# Designing an antibody Fv against a Nocardia asteroids carrier domain-containing protein

Target sequence: MTHAELVSKLVEILGEVTEGAVPPNVDTTGPQSIRALKLTSVKLLAFMVEVEDVLGIEWDDDMAPDTTASFEALAGYIYRQQQEAGAR

Starting Fv: VH: QVQLVQSGAEVKKPGASVKVSCKASGYNSNFVTIQWVRQAPGQGLEWMGEILYISSEVEYTENFKDRVTMTRDTSTSTVYMELSSLRSEDTAVYYCARVEVEPSTGKIVSVWGQGTLVTVSS VL: DIQMTQSPSSLSASVGDRVTITCGASENTYNDLNWYQQKPGKAPKLLIYGANKLEDGVPSRFSGSGSGTDFTLTISSLQPEDFATYYCQNNAIPEYTFGQGTKVEIK

Predicted complex (target, then binder):
């Protein structure tokens, strides 16, 4: 998937996990675009679990804290993993 | 089943710091948050904050944000809560609570440590 | 932050009684509300999450109901082991505040 397609997919997944509280037209720009949403820890955990399940990724044990702060950073993390898996 | 084992009771003087550990036995999942809750003698539960285990992202209550630090050590499956500038009103039992979201069902699994008594006295 | 108000603060009941405890939130919780049981000298134990979902291993005599700002914990037939303090917790809005607790005592 492209980075832009990943951002769109992440918004879709987050909308499902939050039962529509996060709308499809949420602002995805900037380094705090997820953090600014003030998700509960349970909703953020459910989001990360669903992202792993839907996109087939594995979260690193020492993942940088800012990776989940924005849609752009998270999409970049996932994009890199998909390129590494494809290169194998 | 996951169990949380906390460090032992501590006696501190006012102005000191305390660092309480919370170790998960049998821990296999990074999809957890570790919350810290304290209870003063004869009082209710007070939520202090949490650490999202996988990313180390923290959230602290306004009451504690200037005095609390939560950290994790993935190599030992341990989280820590450090409270500085202790006062007599910080005398309480400090609990860690592990909250997990089960991937296949979305169920919440909540497990609590045994508690750590911290006594602050002159 | 969200304020959680439990009622009553305490009650006395007999084994076999139906017990009802209420929890009011100052803001909409979107049904992200937990109920806990705590016995003296013990850690709290999660009973109910998401307002009405029973944690595994919790007896079916416990149930949760309500939505938005008004929630109820019900014990359909009180047992000797149910004499404890019960807490609600907002799990929707940080800070995740607890109600002040409801102590259930033997009559």
């Amino acid at each position: 998937m492209t980075h832009a397609e990943l951002v769109s997919k992440l918004v879709e997944i987050l909308g499902e996990v939050t039962e529509g509280a996060v709308p499809p037209n949420v602002d995805t720009t900037g380094p705090q675009s997820i953090r600014a949403l003030k998700l509960t820890s349970v909703k953020l955990l459910a989001f990360m679990v669903e992202v792993e399940d839907v996109l087939g990724i594995e979260w690193d044990d020492d993942m940088a804290p800012d990776t989940t702060a924005s849609f752009e950073a998270l999409a970049g993390y996932i994009y890199r993993q998909q390129q590494e898996a494809g290169a194998r | 089943q996951v169990q949380l084992v906390q460090s032992g009771a501590e006696v501190k003087k006012p102005g000191a710091s305390v660092k309480v550990s919370c170790k998960a036995s049998g821990y296999n999942s990074n999809f957890v948050t570790i919350q810290w809750v304290r209870q003063a003698p004869g009082q209710g539960l007070e939520w202090m904050g949490e650490i999202l285990y996988i990313s180390s992202e923290v959230e602290y209550t306004e009451n504690f944000k200037d005095r609390v630090t939560m950290t994790r050590d993935t190599s030992t499956s341990t989280v820590y809560m450090e409270l500085s500038s202790l006062r007599s009103e910080d005398t309480a039992v400090y609990y860690c609570a592990r909250v997990e979201v089960e991937p296949s069902t979305g169920k919440i699994v909540s497990v609590w440590g045994q508690g750590t008594l911290v006594t602050v006295s002159s | 932050d969200i304020q959680m108000t439990q009622s009553p603060s305490s009650l006395s009941a007999s084994v076999g009684d139906r017990v009802t405890i209420t929890c009011g939130a100052s803001e909409n919780t979107y049904n992200d509300l937990n109920w806990y049981q705590q016995k003296p000298g013990k850690a709290p134990k999660l009973l109910i999450y998401g307002a009405n979902k029973l944690e595994d291993g919790v007896p079916s005599r416990f149930s949760g109901s309500g939505s938005g700002t008004d929630f109820t914990l019900t014990i359909s037939s009180l047992q000797p082991e149910d004499f404890a303090t019960y807490y609600c917790q907002n799990n929707a809005i940080p800070e995740y505040t607890f109600g002040q607790g409801t102590k259930v005592e033997i009559k």

The site centres on the target's helical stretch from S41 to E52, flanked by loop residues including T40, W59, D61 and M63. It combines hydrophobic side chains such as V42, L45 and V49 with polar and acidic ones.

Binder residues are prefixed HC (heavy chain) or LC (light chain), and unprefixed residues are the target's. Numbering is sequential along each chain. All structures and outcomes here are computed predictions, so real binding may differ. Each mutant is built on the best design so far, the incumbent, and its mutations carry forward only if it takes that place.

## 1. HC L52I and HC E57S

In CDR-H2, HC L52 rests against L44 and L45, while HC E57 forms a salt bridge with R35. This pair versus the incumbent: equivalent in predicted binding.

HC I52 contacts S41 and L44, the serine gives up the salt bridge, and HC I54 loses M63. The bridge may be dispensable, unless the isoleucine offsets its loss.

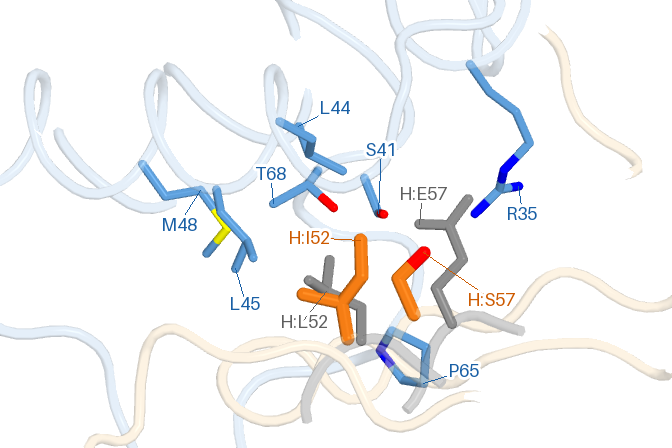
HC L52I and HC E57S near R35, S41, L44 and L45, with old side chains gray, new ones orange and target residues blue. Throughout, dashed lines are the polar contacts of just the one model drawn; the text follows the consensus of the predictions, so the two can differ.

## 2. HC T33Q and HC I54L

HC T33 in CDR-H1 touches S41 and L45, and HC I54 in CDR-H2 lies against M48, W59 and M63. Carrying both mutations, the binder is predicted to interact more weakly than the incumbent.

The mutant cannot be placed reliably on the target. The longer glutamine may crowd the helix, but neither mutation is tested alone here.

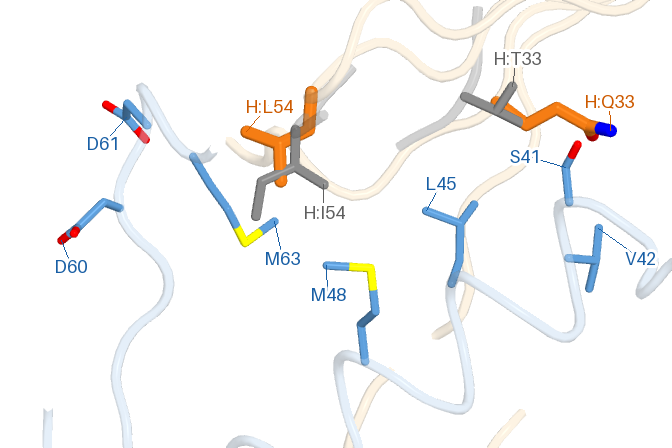
HC T33Q and HC I54L with S41, L45, M48 and M63.

## 3. HC L52F and HC S55T

HC L52 contacts L44 and L45, while its CDR-H2 neighbour HC S55 only grazes M63, P65 and T68. The mutant's predicted standing against the incumbent: a match.

The phenylalanine keeps both leucine contacts and adds S41, and the threonine stays peripheral. There appears to be room for a ring, with no evident reward.

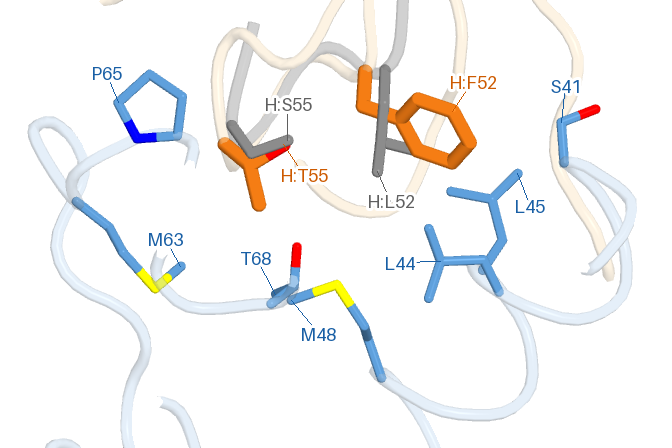
HC L52F and HC S55T with S41, L44, L45, M63 and P65.

## 4. HC N28T

HC N28 in CDR-H1 has no consistent contact with the target. The change seems to do nothing to predicted binding.

The threonine finds no partner either, probably because this position lies outside the interface.

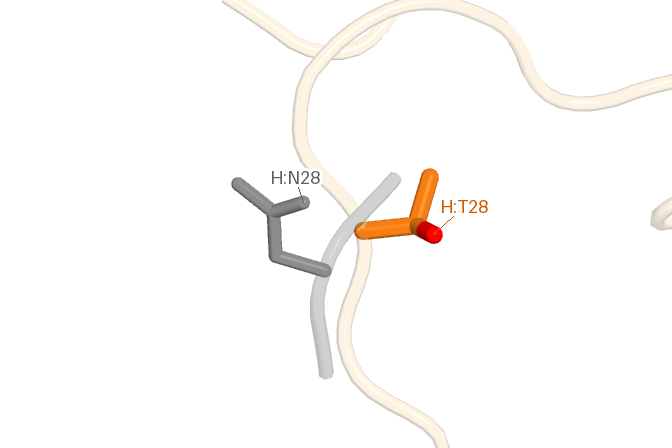
HC N28T, with no target residue near enough to draw.

## 5. HC F31Y and LC N91Q

HC F31 in CDR-H1 sits against V49, E52 and W59, and LC N91 in CDR-L3 brushes T40 and V42. These mutations versus the incumbent: computed to be equivalent.

The tyrosine keeps the ring contacts and adds a hydrogen bond to E52, while the glutamine remains marginal. The new bond may only repay the cost of taking water away from its partners.

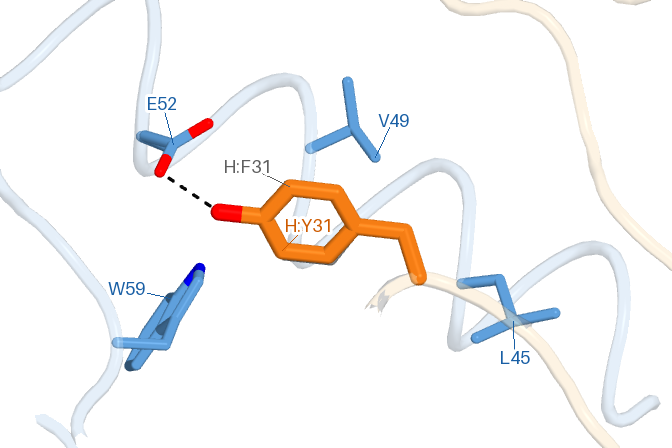
HC F31Y with L45, V49, E52 and W59.

## 6. LC N91P

LC N91, at the fringe of T40 and V42, now changes alone. With proline there, the binder forms a stronger predicted interaction and becomes the incumbent.

The proline itself only skims T40, but HC V101 gains contact with L45 and LC Y96 gains a hydrogen bond to S41. Proline restricts the backbone, so it plausibly acts by shaping CDR-L3 and positioning its neighbours.

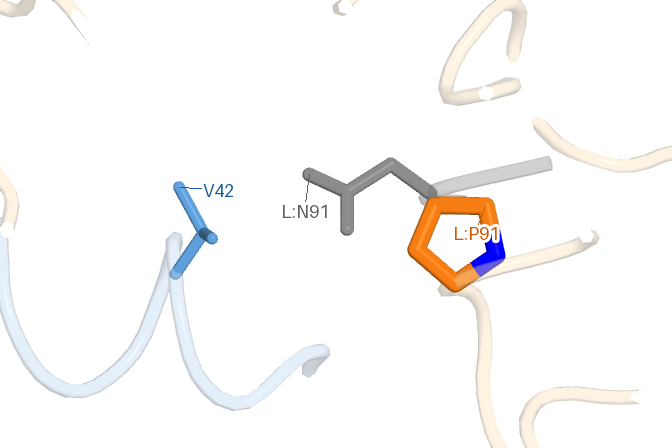
LC N91P beside V42.

## 7. HC F31K and HC I54L

HC F31 now touches M48, V49, E52 and W59, and HC I54 touches M48, W59 and M63. Set against the incumbent, this mutant is predicted to outperform it, and both mutations are kept.

The lysine lies along V49, E52 and W59 and forms a salt bridge with E52, while the leucine holds W59 and M63. Elsewhere, HC Q35 bonds to S41, HC S55 meets M63 and LC Y30 meets A21, though HC T33 loses S41. Lysine may suit this spot by pairing a greasy stem with a charged tip, but the credit cannot be divided.

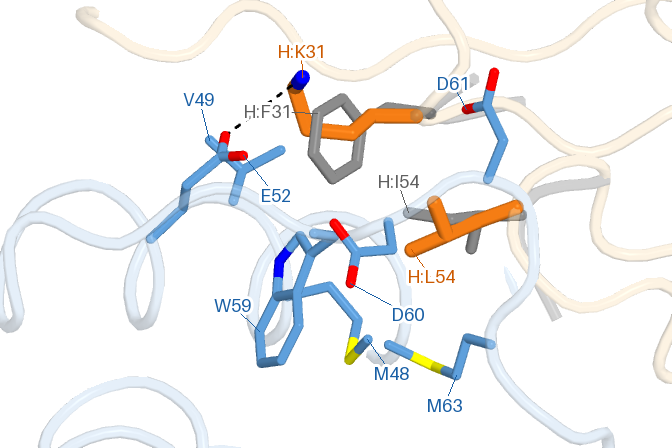
HC F31K and HC I54L with M48, V49, E52, W59 and M63.

## 8. HC E50V and LC Y96F

HC E50 in CDR-H2 hydrogen-bonds to S41. LC Y96 in CDR-L3, which earlier touched T40 and S41, has no stable contact in this incumbent. The double change seems to hurt predicted binding badly.

No dependable bound arrangement emerges. Both mutations strip polar groups near S41, so lost hydrogen bonding is a reasonable guess.

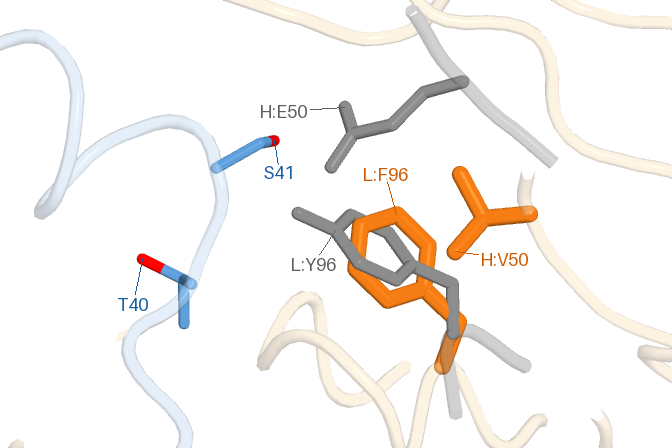
HC E50V and LC Y96F with T40 and S41.

## 9. HC L52I and LC D32Y

HC L52 by now only brushes L44, L45 and T68. LC D32 in CDR-L1 hydrogen-bonds to T40 and rests against T40 and K43. This pair versus the incumbent: far stronger in prediction, and carried forward.

The binder shifts on the target, with HC I52 against S41 and LC Y32 just reaching K43. HC L54 gains M48, framework residue HC T74 gains D61, and LC P94 gains T40. Hydrogen bonds from HC Q35 to S41 and HC E57 to T68 disappear, as does the HC S55 contact with M63. The benefit may come from the overall reseating, since the mutated residues' own contacts explain little.

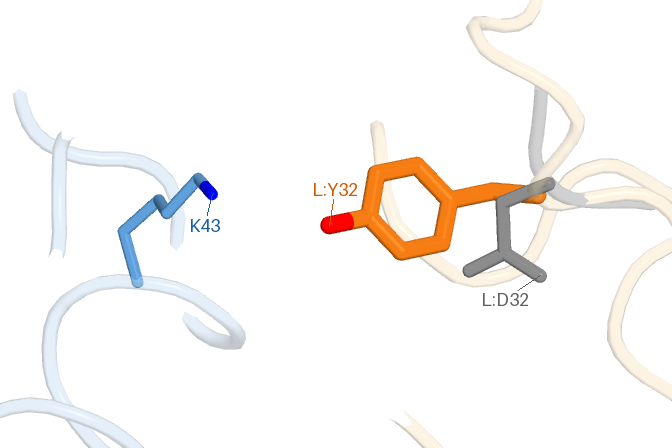
LC D32Y near K43, with the old binder laid onto the new pose.

## 10. HC N30T

HC N30 in CDR-H1 hydrogen-bonds to D61 and to the backbone of W59. Carrying threonine instead, the binder is expected to bind far more weakly than the incumbent.

HC T30 touches D61 but makes neither bond. This single change suggests that the reach and geometry of the asparagine amide matter, and that a shorter polar group cannot stand in.

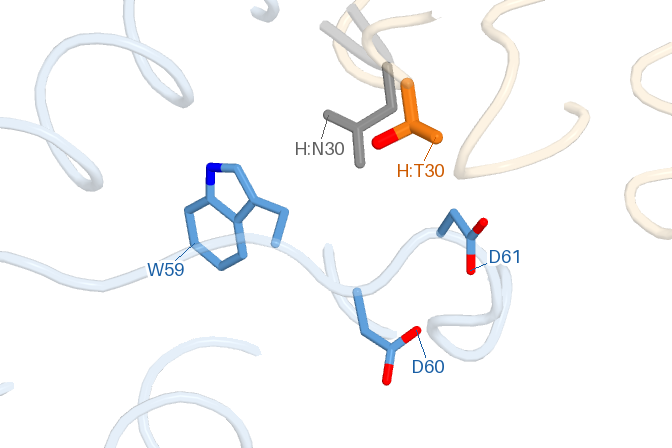
HC N30T with W59, D60 and D61.

## 11. HC K31Y and HC T33L

HC K31 pairs with E52 and touches V49 and W59, while HC T33 contacts L45. Predicted standing against the incumbent: far below it.

The tyrosine trades the salt bridge for a hydrogen bond, and the leucine spreads over S41, V42 and L45. HC I52 gains L44, but HC N30 loses its bond to the W59 backbone. Extra packing apparently fails to make up for the weakened polar links.

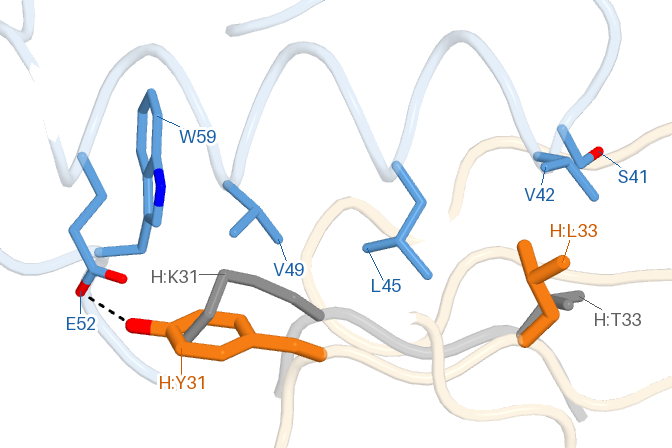
HC K31Y and HC T33L with S41, V42, L45, E52 and W59.

## 12. HC L54I

HC L54, nestled against M48, W59 and M63, reverts to its starting isoleucine. The change seems to hurt modelled binding.

The isoleucine touches the same three residues. HC T33 gains S41 and LC Y96 bonds to the V42 backbone, while HC V101 loses L45. These contacts give no clear explanation, though leucine's later branch point may fit the patch better.

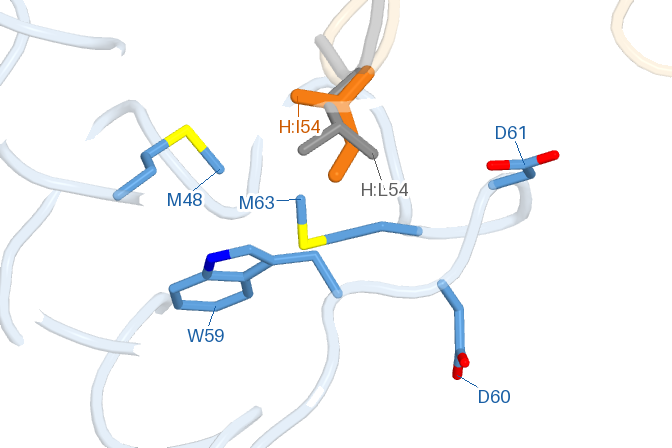
HC L54I with M48, W59, D61 and M63.

## 13. HC T33A and LC P91Y

HC T33 leans on L45, and LC P91 scarcely reaches V42. These mutations versus the incumbent: stronger in predicted binding, so both are adopted.

The alanine only grazes S41 and L45, while the tyrosine settles against V42. HC I52 gains L44 and LC Y32 bonds to E19. On the other side, HC I108 loses V42, LC P94 loses T40, and HC E57 approaches the like-charged D66. Less bulk on one chain and more on the other may seat the helix better, although neither effect is isolated.

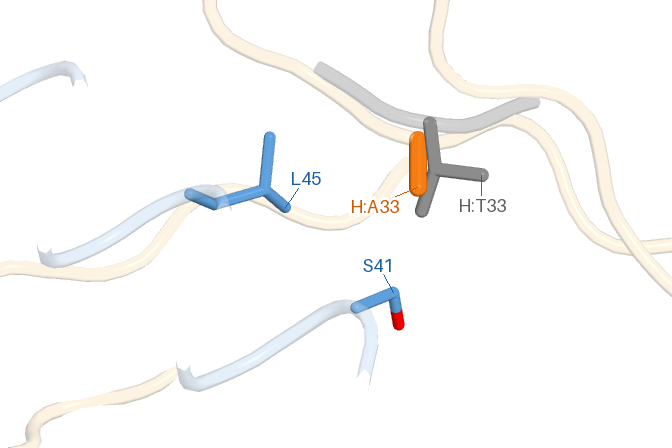
HC T33A with S41 and L45.

## 14. HC N30F and HC K31Y

HC N30 bonds to D61 and the W59 backbone, next to the salt bridge from HC K31 to E52. With two aromatics here, the binder's computed interaction is far weaker than the incumbent's.

The phenylalanine touches D61 without either bond, and the tyrosine offers E52 a hydrogen bond but no charge. HC I52 gains L45. As in mutants 10 and 11, losing specific polar partners is the likely cost.

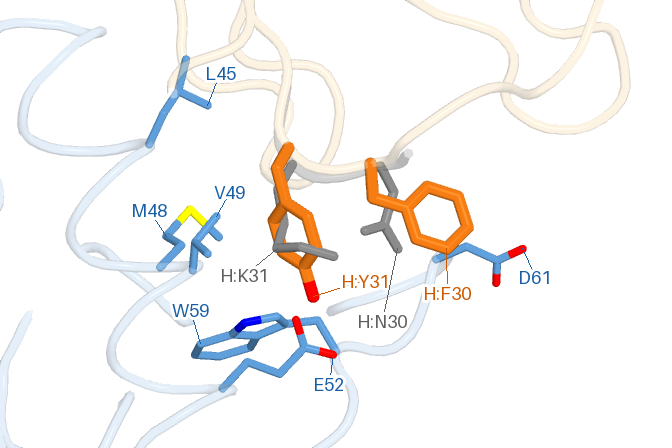
HC N30F and HC K31Y with V49, E52, W59 and D61.

## 15. HC I52V and LC Y32I

HC I52 contacts S41 and L44, and LC Y32 bonds to E19 while lying against K43. Set against the incumbent, the mutant is predicted to underperform it by a wide margin.

The valine keeps both contacts, but LC I32 has no lasting partner. LC Y96 also loses T40 and its bond to the S41 backbone, while HC E57 moves clear of D66. The losses point toward the light chain, though the smaller valine may contribute.

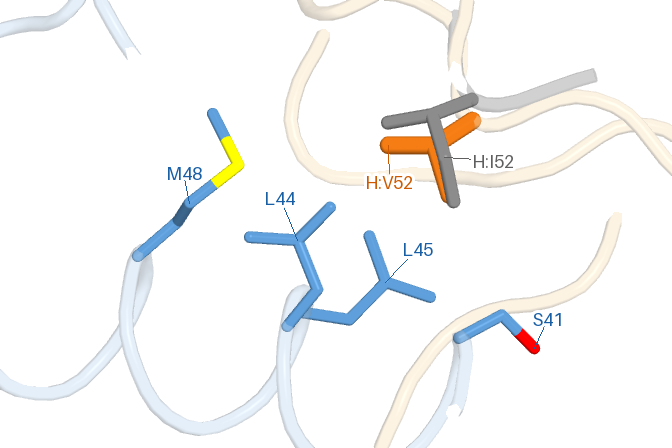
HC I52V with S41, L44, L45 and M48.

## 16. HC E50Q and LC P94V

HC E50 hydrogen-bonds to S41, and LC P94 in CDR-L3 skims K38, L39 and T40. The changes seem to hurt greatly in the prediction.

The glutamine hardly meets S41, and the valine makes no consistent contact. LC Y32 loses its bond to E19, HC P103 loses the target's E50, and HC E57 leaves D66. Together with mutant 8, this suggests that S41 prefers a carboxylate partner, but both tests include a second mutation.

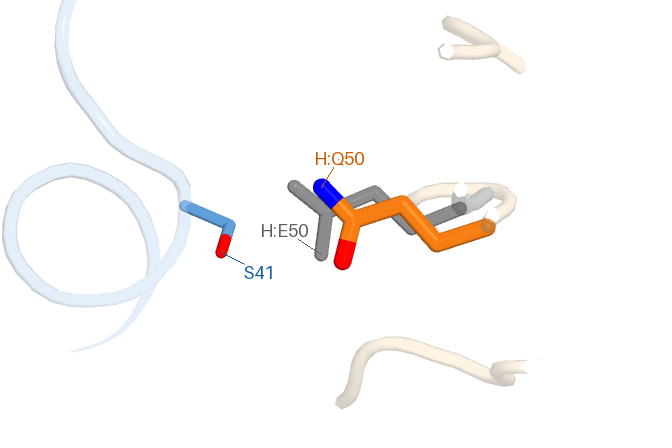
HC E50Q beside S41.

## The final design

Mutant 13 is the overall best, with a confidently modelled interface and far better predicted binding than the start. It carries HC F31K, HC T33A, HC L52I, HC I54L, LC D32Y and LC N91Y.

Final Fv: VH: QVQLVQSGAEVKKPGASVKVSCKASGYNSNKVAIQWVRQAPGQGLEWMGEIIYLSSEVEYTENFKDRVTMTRDTSTSTVYMELSSLRSEDTAVYYCARVEVEPSTGKIVSVWGQGTLVTVSS VL: DIQMTQSPSSLSASVGDRVTITCGASENTYNYLNWYQQKPGKAPKLLIYGANKLEDGVPSRFSGSGSGTDFTLTISSLQPEDFATYYCQNYAIPEYTFGQGTKVEIK

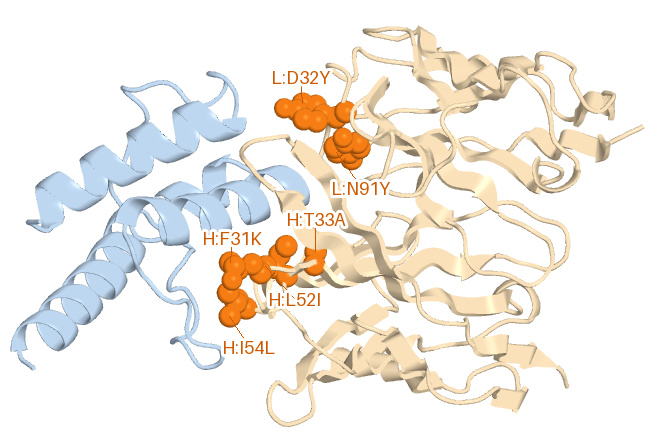
The final complex, with the target pale blue, the binder pale orange and side chains that differ from the start as orange spheres.

## What this target wants from a binder

The predictions favor precise polar contacts around a hydrophobic centre. Single mutations support asparagine at HC 30, bonding to D61 and the W59 backbone, and leucine over isoleucine at HC 54, against M48, W59 and M63. Paired mutations suggest lysine at HC 31 for E52, glutamate at HC 50 for S41, and tyrosine at LC 32 for E19 and K43.

Along the helix, the favored design combines a small residue at HC 33 with isoleucine at HC 52 and tyrosine at LC 91. LC Y96 hydrogen-bonds to S41 and the V42 backbone. HC V101 and HC P103 in CDR-H3 supply nonpolar cover from V42 to V49, though neither is varied.

The predictions argue against trading the polar groups at HC 30 and HC 31 for aromatic bulk. Enlarging HC 33, removing the charge at HC 50 and replacing the LC 32 tyrosine with isoleucine also look risky, although each is seen only alongside another mutation.